# Side-chain variants of a minibinder against a lipocalin-like domain-containing protein

The target was a lipocalin-like domain-containing protein from Odoribacteraceae: MKKHLLYLCLLLSGLFVACGEDDNDNKIYQLQGTWTVQNKAVKVWPREGGQTEALALEDSLLQYTFLEENSEIIFHNDSISLTISYMGFTQPGTYACSLRKNILNIVPPDNLPLILEGTVNLNSPILEFTFTTESYMTILQLLHPSFYDRILSANVSYILQRNE

The starting design was a 78-residue minibinder: SEEARIKAELAGYAAELYQLKDDYWELFSDDNRKKVRNLVGAFDEFVAAGRPPLILKKAVQIYIFLLKGNIEKVLAAQ

In silico complex, binder last:
């Protein structure tokens, strides 16, 4: 048995153990399963008008999120199943996803030109998922340009409750 | 040129959106027709507002995705 191969195996084993412990402790096992959207919120930092404009925009934009309250989200292996809802249309689907540390990335359906990335804050049985500002601002630029023009920054967050 | 390519792609996607609406219109319920009209109308407003072709191309791809999903449901209910 060659010493260089044994050394490489030991090095790789140490690296994988360190990464596996971080990835394995709090997220992979706790995300798996079925969750229900309990609440959604939009946060807006407007270009002008301060808190009054922020509250008006946040209220208006609640109808322009892609996940509805009471819809289900299922994490299974490296996939997420959810129902996209927009302007009364619904599209159930299962999409590839990945989680690194606390960042969840969802591969856009049908090669759509979207960034679907957000932070996960897990406090079982509650999961908070917040789209990054870049993800949500891209959606606003494409689908709601009149709101986009009034906004410096915005994001969307969801409170998820684990189903049994 | 790159701009000409984007405009050609946009024209193709816009034609696809309108064709999907027109081809399946008779199968839509009244409630569904309202939603489809609102979706296509939103795209028409973006065009009328003179949004950049690249932005329009990306937006219409999302609208086609939603409309195709709706059509699949309508066809499955046949």
């Amino acid at each position: 048995m060659k010493k260089h191969l044994l050394y490489l195996c030991l090095l790789l084993s140490g690296l994988f153990v360190a990464c596996g412990e971080d990835d394995n402790d709090n997220k992979i096992y706790q995300l798996q399963g079925t969750w229900t959207v309990q609440n959604k919120a939009v946060k807006v930092w407007p270009r002008e008008g301060g808190q009054t404009e922020a509250l008006a925009l946040e209220d208006s934009l609640l109808q322009y999120t892609f996940l509805e309250e009471n819809s289900e989200i299922i994490f299974h292996n490296d996939s997420i199943s959810l129902t996209i809802s927009y302007m009364g249309f619904t599209q159930p689907g299962t999409y590839a996803c990945s989680l690194r540390k606390n960042i969840l990335n969802i591969v856009p359906p049908d090669n759509l030109p979207l960034i679907l990335e957000g932070t996960v804050n897990l406090n079982s049985p509650i999961l908070e998922f917040t789209f990054t500002t870049e993800s949500y601002m891209t959606i606003l630029q494409l689908l709601h340009p009149s709101f986009y023009d009034r906004i410096l920054s915005a994001n969307v967050s969801y409170i998820l409750q684990r189903n049994e | 040129s790159e701009e000409a390519r984007i405009k050609a792609e946009l024209a193709g996607y816009a034609a696809e959106l309108y064709q999907l609406k027109d081809d399946y219109w008779e199968l839509f319920s009244d409630d569904n027709r309202k939603k489809v009209r609102n979706l296509v109308g939103a795209f028409d407003e973006f065009v009328a507002a003179g949004r950049p072709p690249l932005i329009l191309k990306k937006a219409v791809q999302i609208y086609i995705f939603l409309l195709k999903g709706n059509i699949e449901k309508v066809l499955a209910a046949q």

The site was largely nonpolar, spanning target residues Tyr86 to Gln91, Pro109 to Leu114, and a short helix and loop from Gln141 to Asp149. The binder met it with helices 2 and 3 and the loop between them. Every structure and binding outcome described here was predicted by computation, not measured. Each mutant was made from, and compared with, the best design so far, called the baseline.

1. Phe65→Trp gave a better predicted binder and became the baseline. In helix 3, phenylalanine had rested against target Gln91, Pro109 and Leu112. Tryptophan kept those contacts, reached target Ile84 and added a backbone hydrogen bond to Gln91. Its larger ring probably covered this patch more fully.

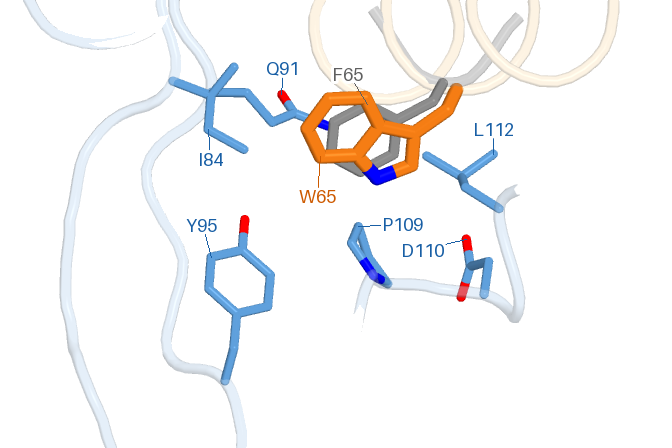
Phe65→Trp near target Ile84, Gln91, Pro109 and Leu112, with the old side chain gray, the new one orange and target residues blue. Throughout, dashed lines are the polar contacts of just the one model drawn; the text counts only contacts that most of the models share.

2. Asn70→Ala left the modelled interaction about the same and was not kept. Either residue lay against target Phe89, suggesting that this helix 3 contact did not need the amide.

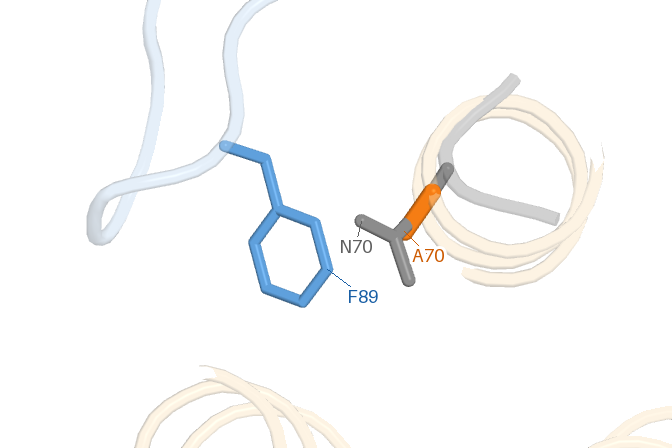
Asn70→Ala beside target Phe89.

3. Ile55→Val performed much like the baseline in silico and was set aside. In helix 3, isoleucine had touched target Gln141 and Leu142, whereas the shorter valine reached only Leu142. The backbone hydrogen bond at binder Trp65 also disappeared, at no evident cost.

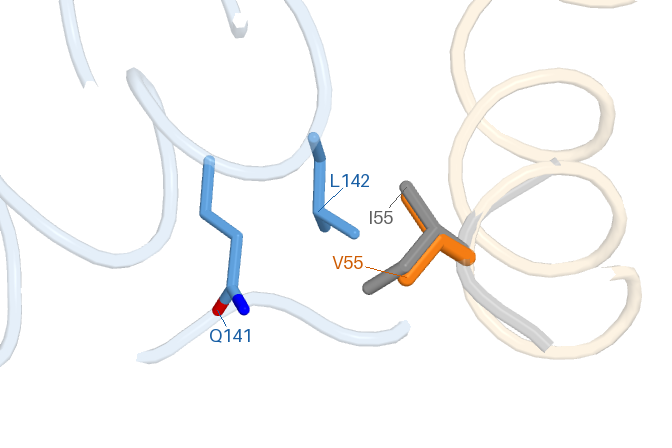
Ile55→Val with target Gln141 and Leu142.

4. With Phe46→Leu, predicted binding held steady, and the baseline stood. This helix 2 position lost target Leu143 but retained Pro145, so a smaller nonpolar side chain seemed sufficient.

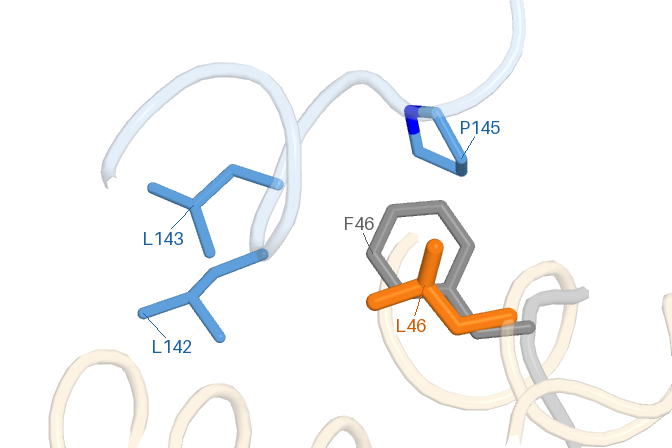
Phe46→Leu near target Leu142, Leu143 and Pro145.

5. Ala59→Thr strengthened the modelled interaction and was carried forward. Alanine had only grazed target Leu142 from helix 3. Threonine settled against that residue and hydrogen-bonded to its backbone. These gains apparently outweighed losing the contact of binder Phe46 with target Leu143 and the backbone hydrogen bond at binder Trp65.

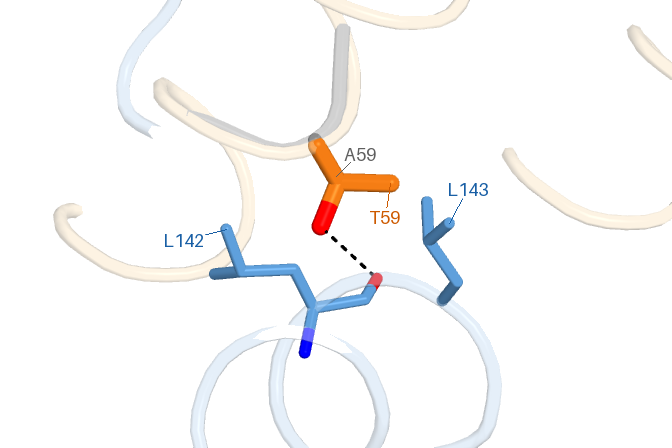
Ala59→Thr beside target Leu142 and Leu143.

6. Ala42→Pro/Arg51→Glu was a far poorer predicted binder and was discarded. Position 42 lost its faint contact with target Met87. In the binder's loop, Glu51 still met target Pro145 but lacked arginine's salt bridge to Asp149. Proline may have distorted helix 2, or glutamate may have repelled the aspartate; the paired mutations left the cause unresolved.

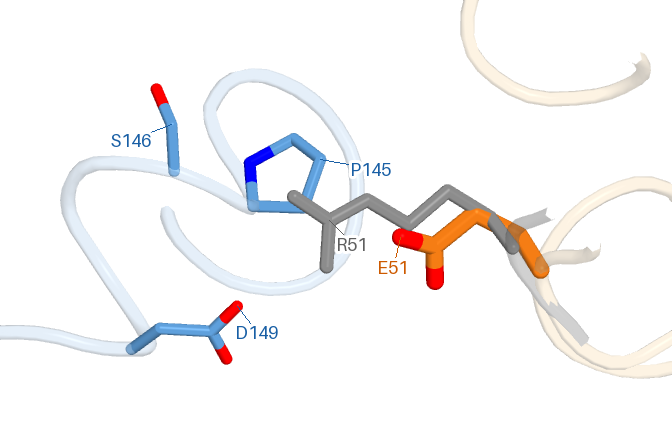
Arg51→Glu near target Pro145, Ser146 and Asp149.

7. Lys73→Gln made little difference in silico and was not adopted. From helix 3, lysine had hydrogen-bonded to both the backbone and side chain of target Thr90. Glutamine preserved the backbone bond, which appeared to be enough.

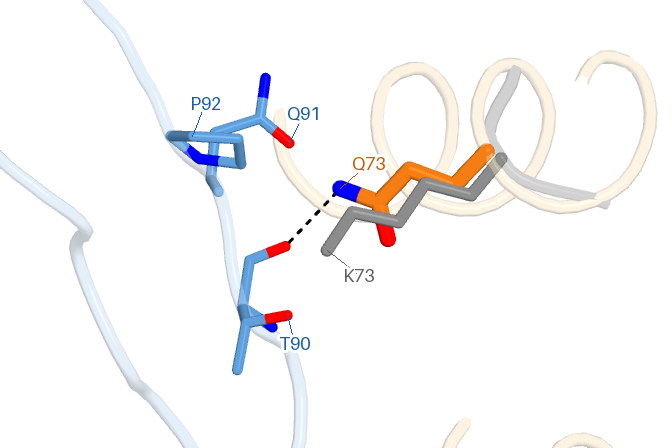
Lys73→Gln with target Thr90, Gln91 and Pro92.

8. Arg51→Ala was an equivalent predicted binder, leaving the baseline in place. Alanine gave up both the contact with target Pro145 and the salt bridge to Asp149, so neither seemed essential. Elsewhere, binder Ala42 gained packing against target Met87, while binder Thr59 lost its packing against target Leu142.

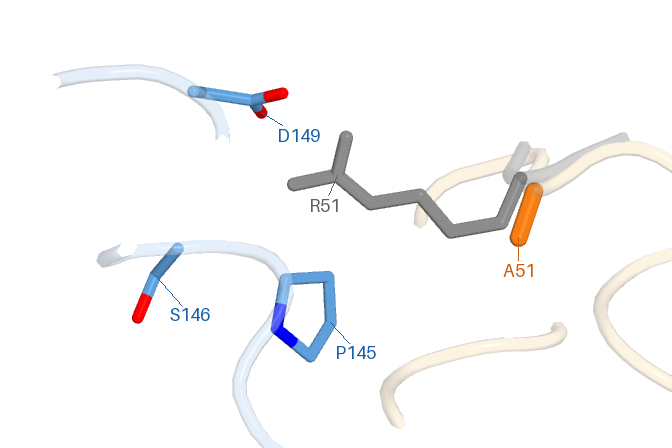
Arg51→Ala near target Pro145, Ser146 and Asp149.

9. After Ile55→Leu, the modelled interaction was essentially unchanged, and isoleucine was retained. Both isomers contacted target Gln141 and Leu142, although binder Thr59 again lost its packing against the latter. Position 55 seemed tolerant of different aliphatic shapes.

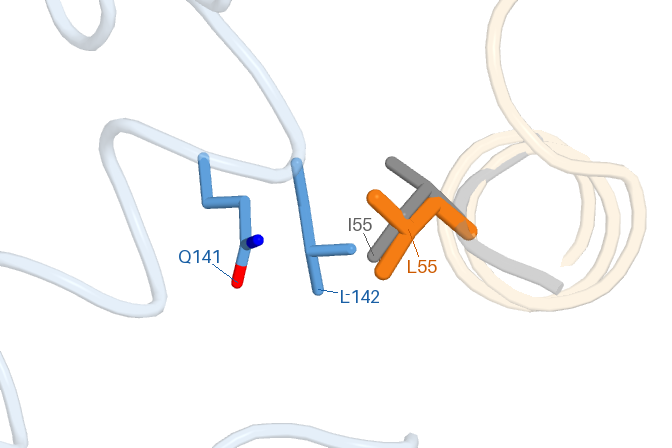
Ile55→Leu beside target Gln141 and Leu142.

10. Asn38→Met/Trp65→Met underperformed severely in silico and was dropped. Met38, in helix 2, made fuller contact with target Met87 than asparagine had, and binder Gln61 gained a hydrogen bond to the backbone of target Asn111. Met65, however, kept only target Leu112, losing Ile84, Gln91 and Pro109. Removing the broad ring was a plausible cause, though neither mutation was tested alone.

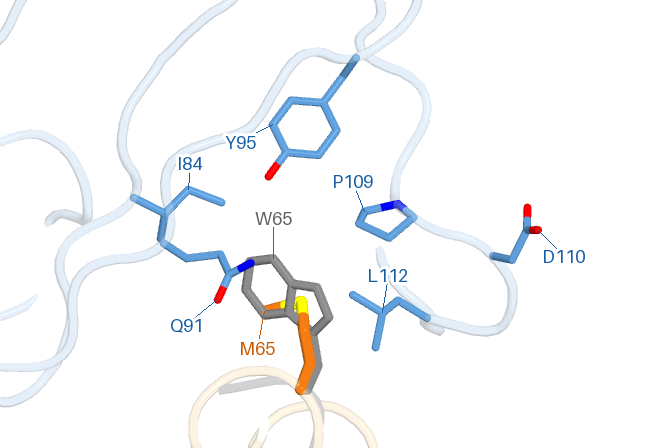
Trp65→Met among target Ile84, Gln91, Pro109 and Leu112.

11. Asn38→Glu/Ile62→Lys made the modelled interaction much weaker and was rejected. The binder could not be placed reliably on the target, so its new contacts were unknown. Ile62, in helix 3, had nestled among target Leu114, Leu142 and Leu143. Burying a charge there would probably be costly, but binder Glu38 may also have contributed.

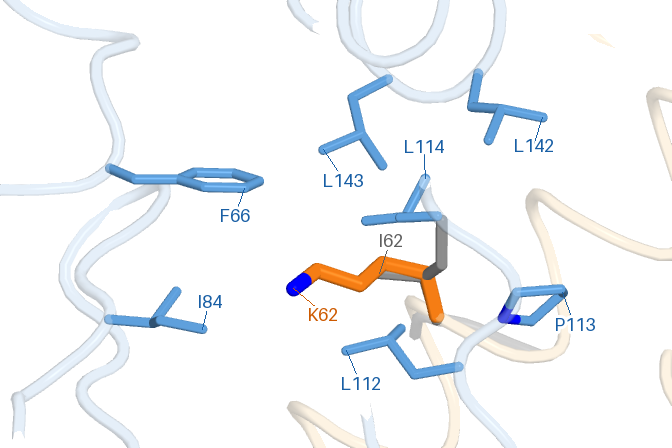
Ile62→Lys with target Phe66, Leu114, Leu142 and Leu143.

12. Tyr63→Ser roughly matched the baseline in silico and did not replace it. This helix 3 position lost its contact with target Leu143. Binder Phe46 picked up that leucine and binder Ile62 reached target Pro113, perhaps compensating.

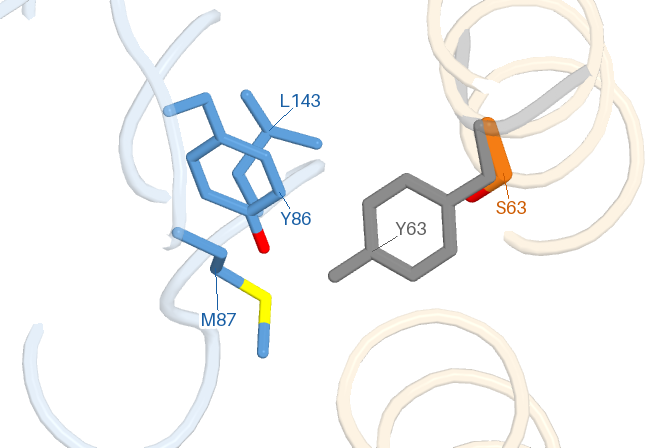
Tyr63→Ser near target Tyr86, Met87 and Leu143.

13. Lys35→Ile had no clear effect on predicted binding and was not kept. Like lysine, isoleucine leaned from helix 2 onto target Gly88 and Phe89, but it could not hydrogen-bond to the Gly88 backbone. Nonpolar contact seemed adequate in this background.

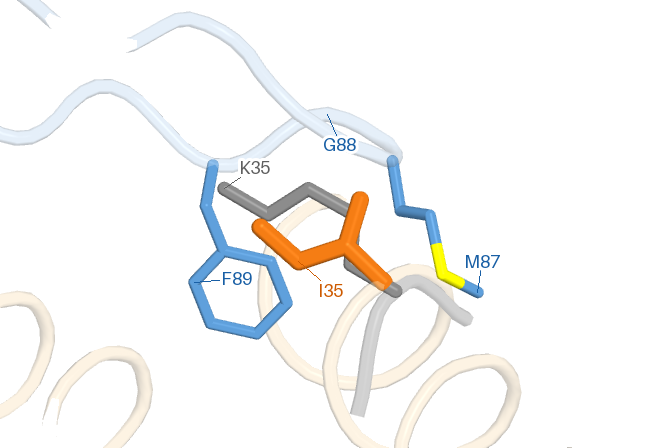
Lys35→Ile beside target Met87, Gly88 and Phe89.

14. Arg51→Tyr produced a comparable predicted binder, so the baseline stayed. Tyrosine maintained contact with target Pro145 without the salt bridge to Asp149, and binder Ala42 settled against target Met87. Again the positive charge appeared dispensable.

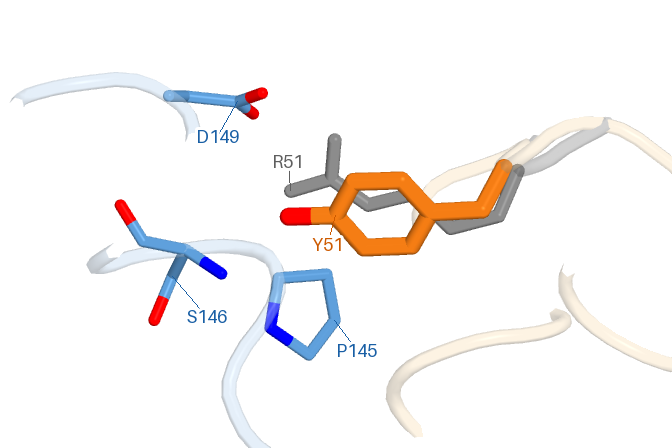
Arg51→Tyr near target Pro145, Ser146 and Asp149.

15. Arg51→Val/Ile62→Phe outperformed the baseline in silico and replaced it. Val51 lost the salt bridge but touched target Pro145 and Ser146. Phe62 retained target Leu142 and Leu143 and exchanged Leu114 for Phe66, Ile84, Tyr86 and Leu112. Binder Ala42, Phe46 and Ile55 gained contacts with target Met87, Ser146 and Pro145, respectively. Meanwhile, target Leu142 lost its packing with binder Ile55 and Lys58 and its hydrogen bond with binder Thr59. Better filling of a hydrophobic pocket by the ring could explain the gain, but its effect was not separated from that of valine.

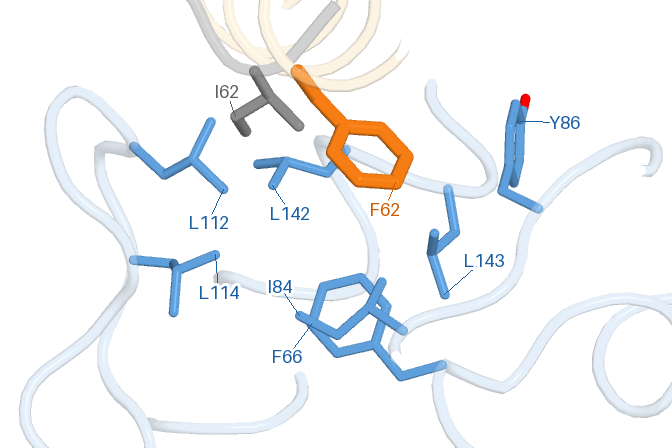
Ile62→Phe among target Phe66, Ile84, Tyr86, Leu112, Leu142 and Leu143.

16. Lys35→Ile, repeated on the new baseline, weakened the modelled interaction, and lysine stayed. As before, isoleucine touched target Gly88 and Phe89 without the backbone hydrogen bond. This time binder Phe62 also lost target Ile84, suggesting that lysine helped position the rearranged interface. A mutation tolerated in one background can carry a cost in another.

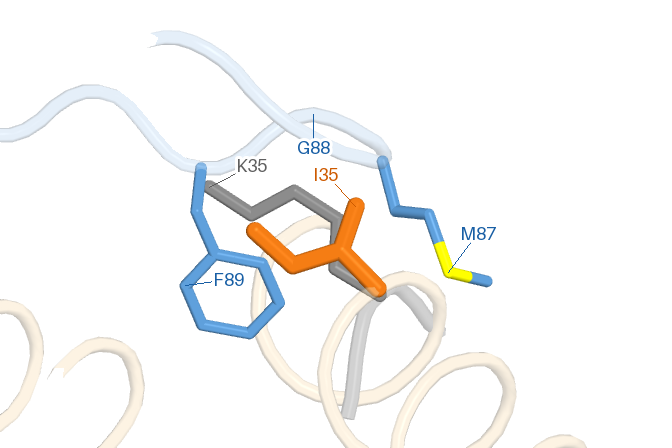
Lys35→Ile with target Met87, Gly88 and Phe89.

17. Pro52→Trp yielded a poorer predicted binder and was discarded. Neither residue made persistent contact with the target, so direct contacts did not explain the result. Binder Ile55 lost target Tyr148 and binder Gln61 lost target Pro113, possibly because replacing the loop proline shifted helix 3.

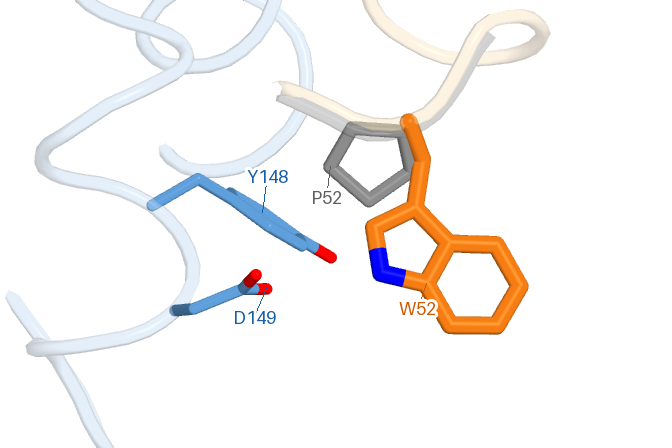
Pro52→Trp with target Tyr148 and Asp149.

The best design overall was mutant 15, a far better predicted binder than the start, with a confidently modelled interface. It carried Arg51→Val/Ala59→Thr/Ile62→Phe/Phe65→Trp.

Its sequence was: SEEARIKAELAGYAAELYQLKDDYWELFSDDNRKKVRNLVGAFDEFVAAGVPPLILKKTVQFYIWLLKGNIEKVLAAQ

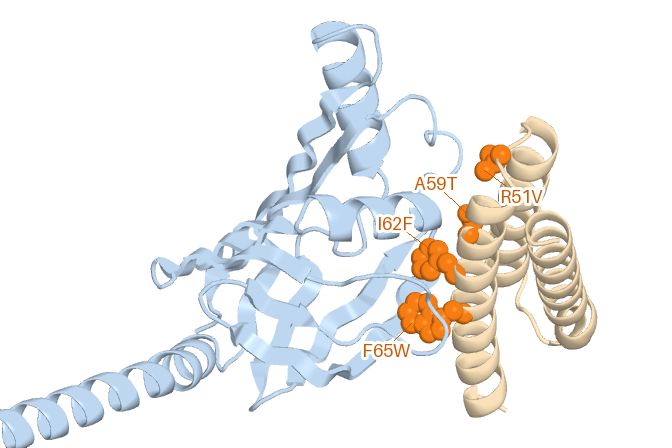
The final complex, with the target pale blue, the binder pale orange and side chains that differ from the start as orange spheres.

Against this target, the predictions favored large aromatic side chains on binder helix 3: tryptophan at 65 against target Ile84, Gln91, Pro109 and Leu112, and phenylalanine at 62, tested only together with Val51, in the pocket bordered by target Phe66, Tyr86 and Leu143. They also favored hydrogen bonds to the target backbone, from binder Thr59 to target Gln141 in the final model and from binder Lys35 to target Gly88. Lysine or glutamine at binder position 73 served similarly at target Thr90. Binder Val36, Leu39 and Leu66 covered target Phe89 but were never varied.

Binder positions 46 and 55 accepted other nonpolar residues, 63 and 70 accepted smaller ones, and 51 needed no salt bridge, at least in the backgrounds tested. The predictions argued against isoleucine at 35 in the final interface and tryptophan in place of Pro52. On the less direct evidence of paired mutations, they also disfavored proline within helix 2, glutamate at 38 or 51, lysine at 62 and loss of the ring at 65.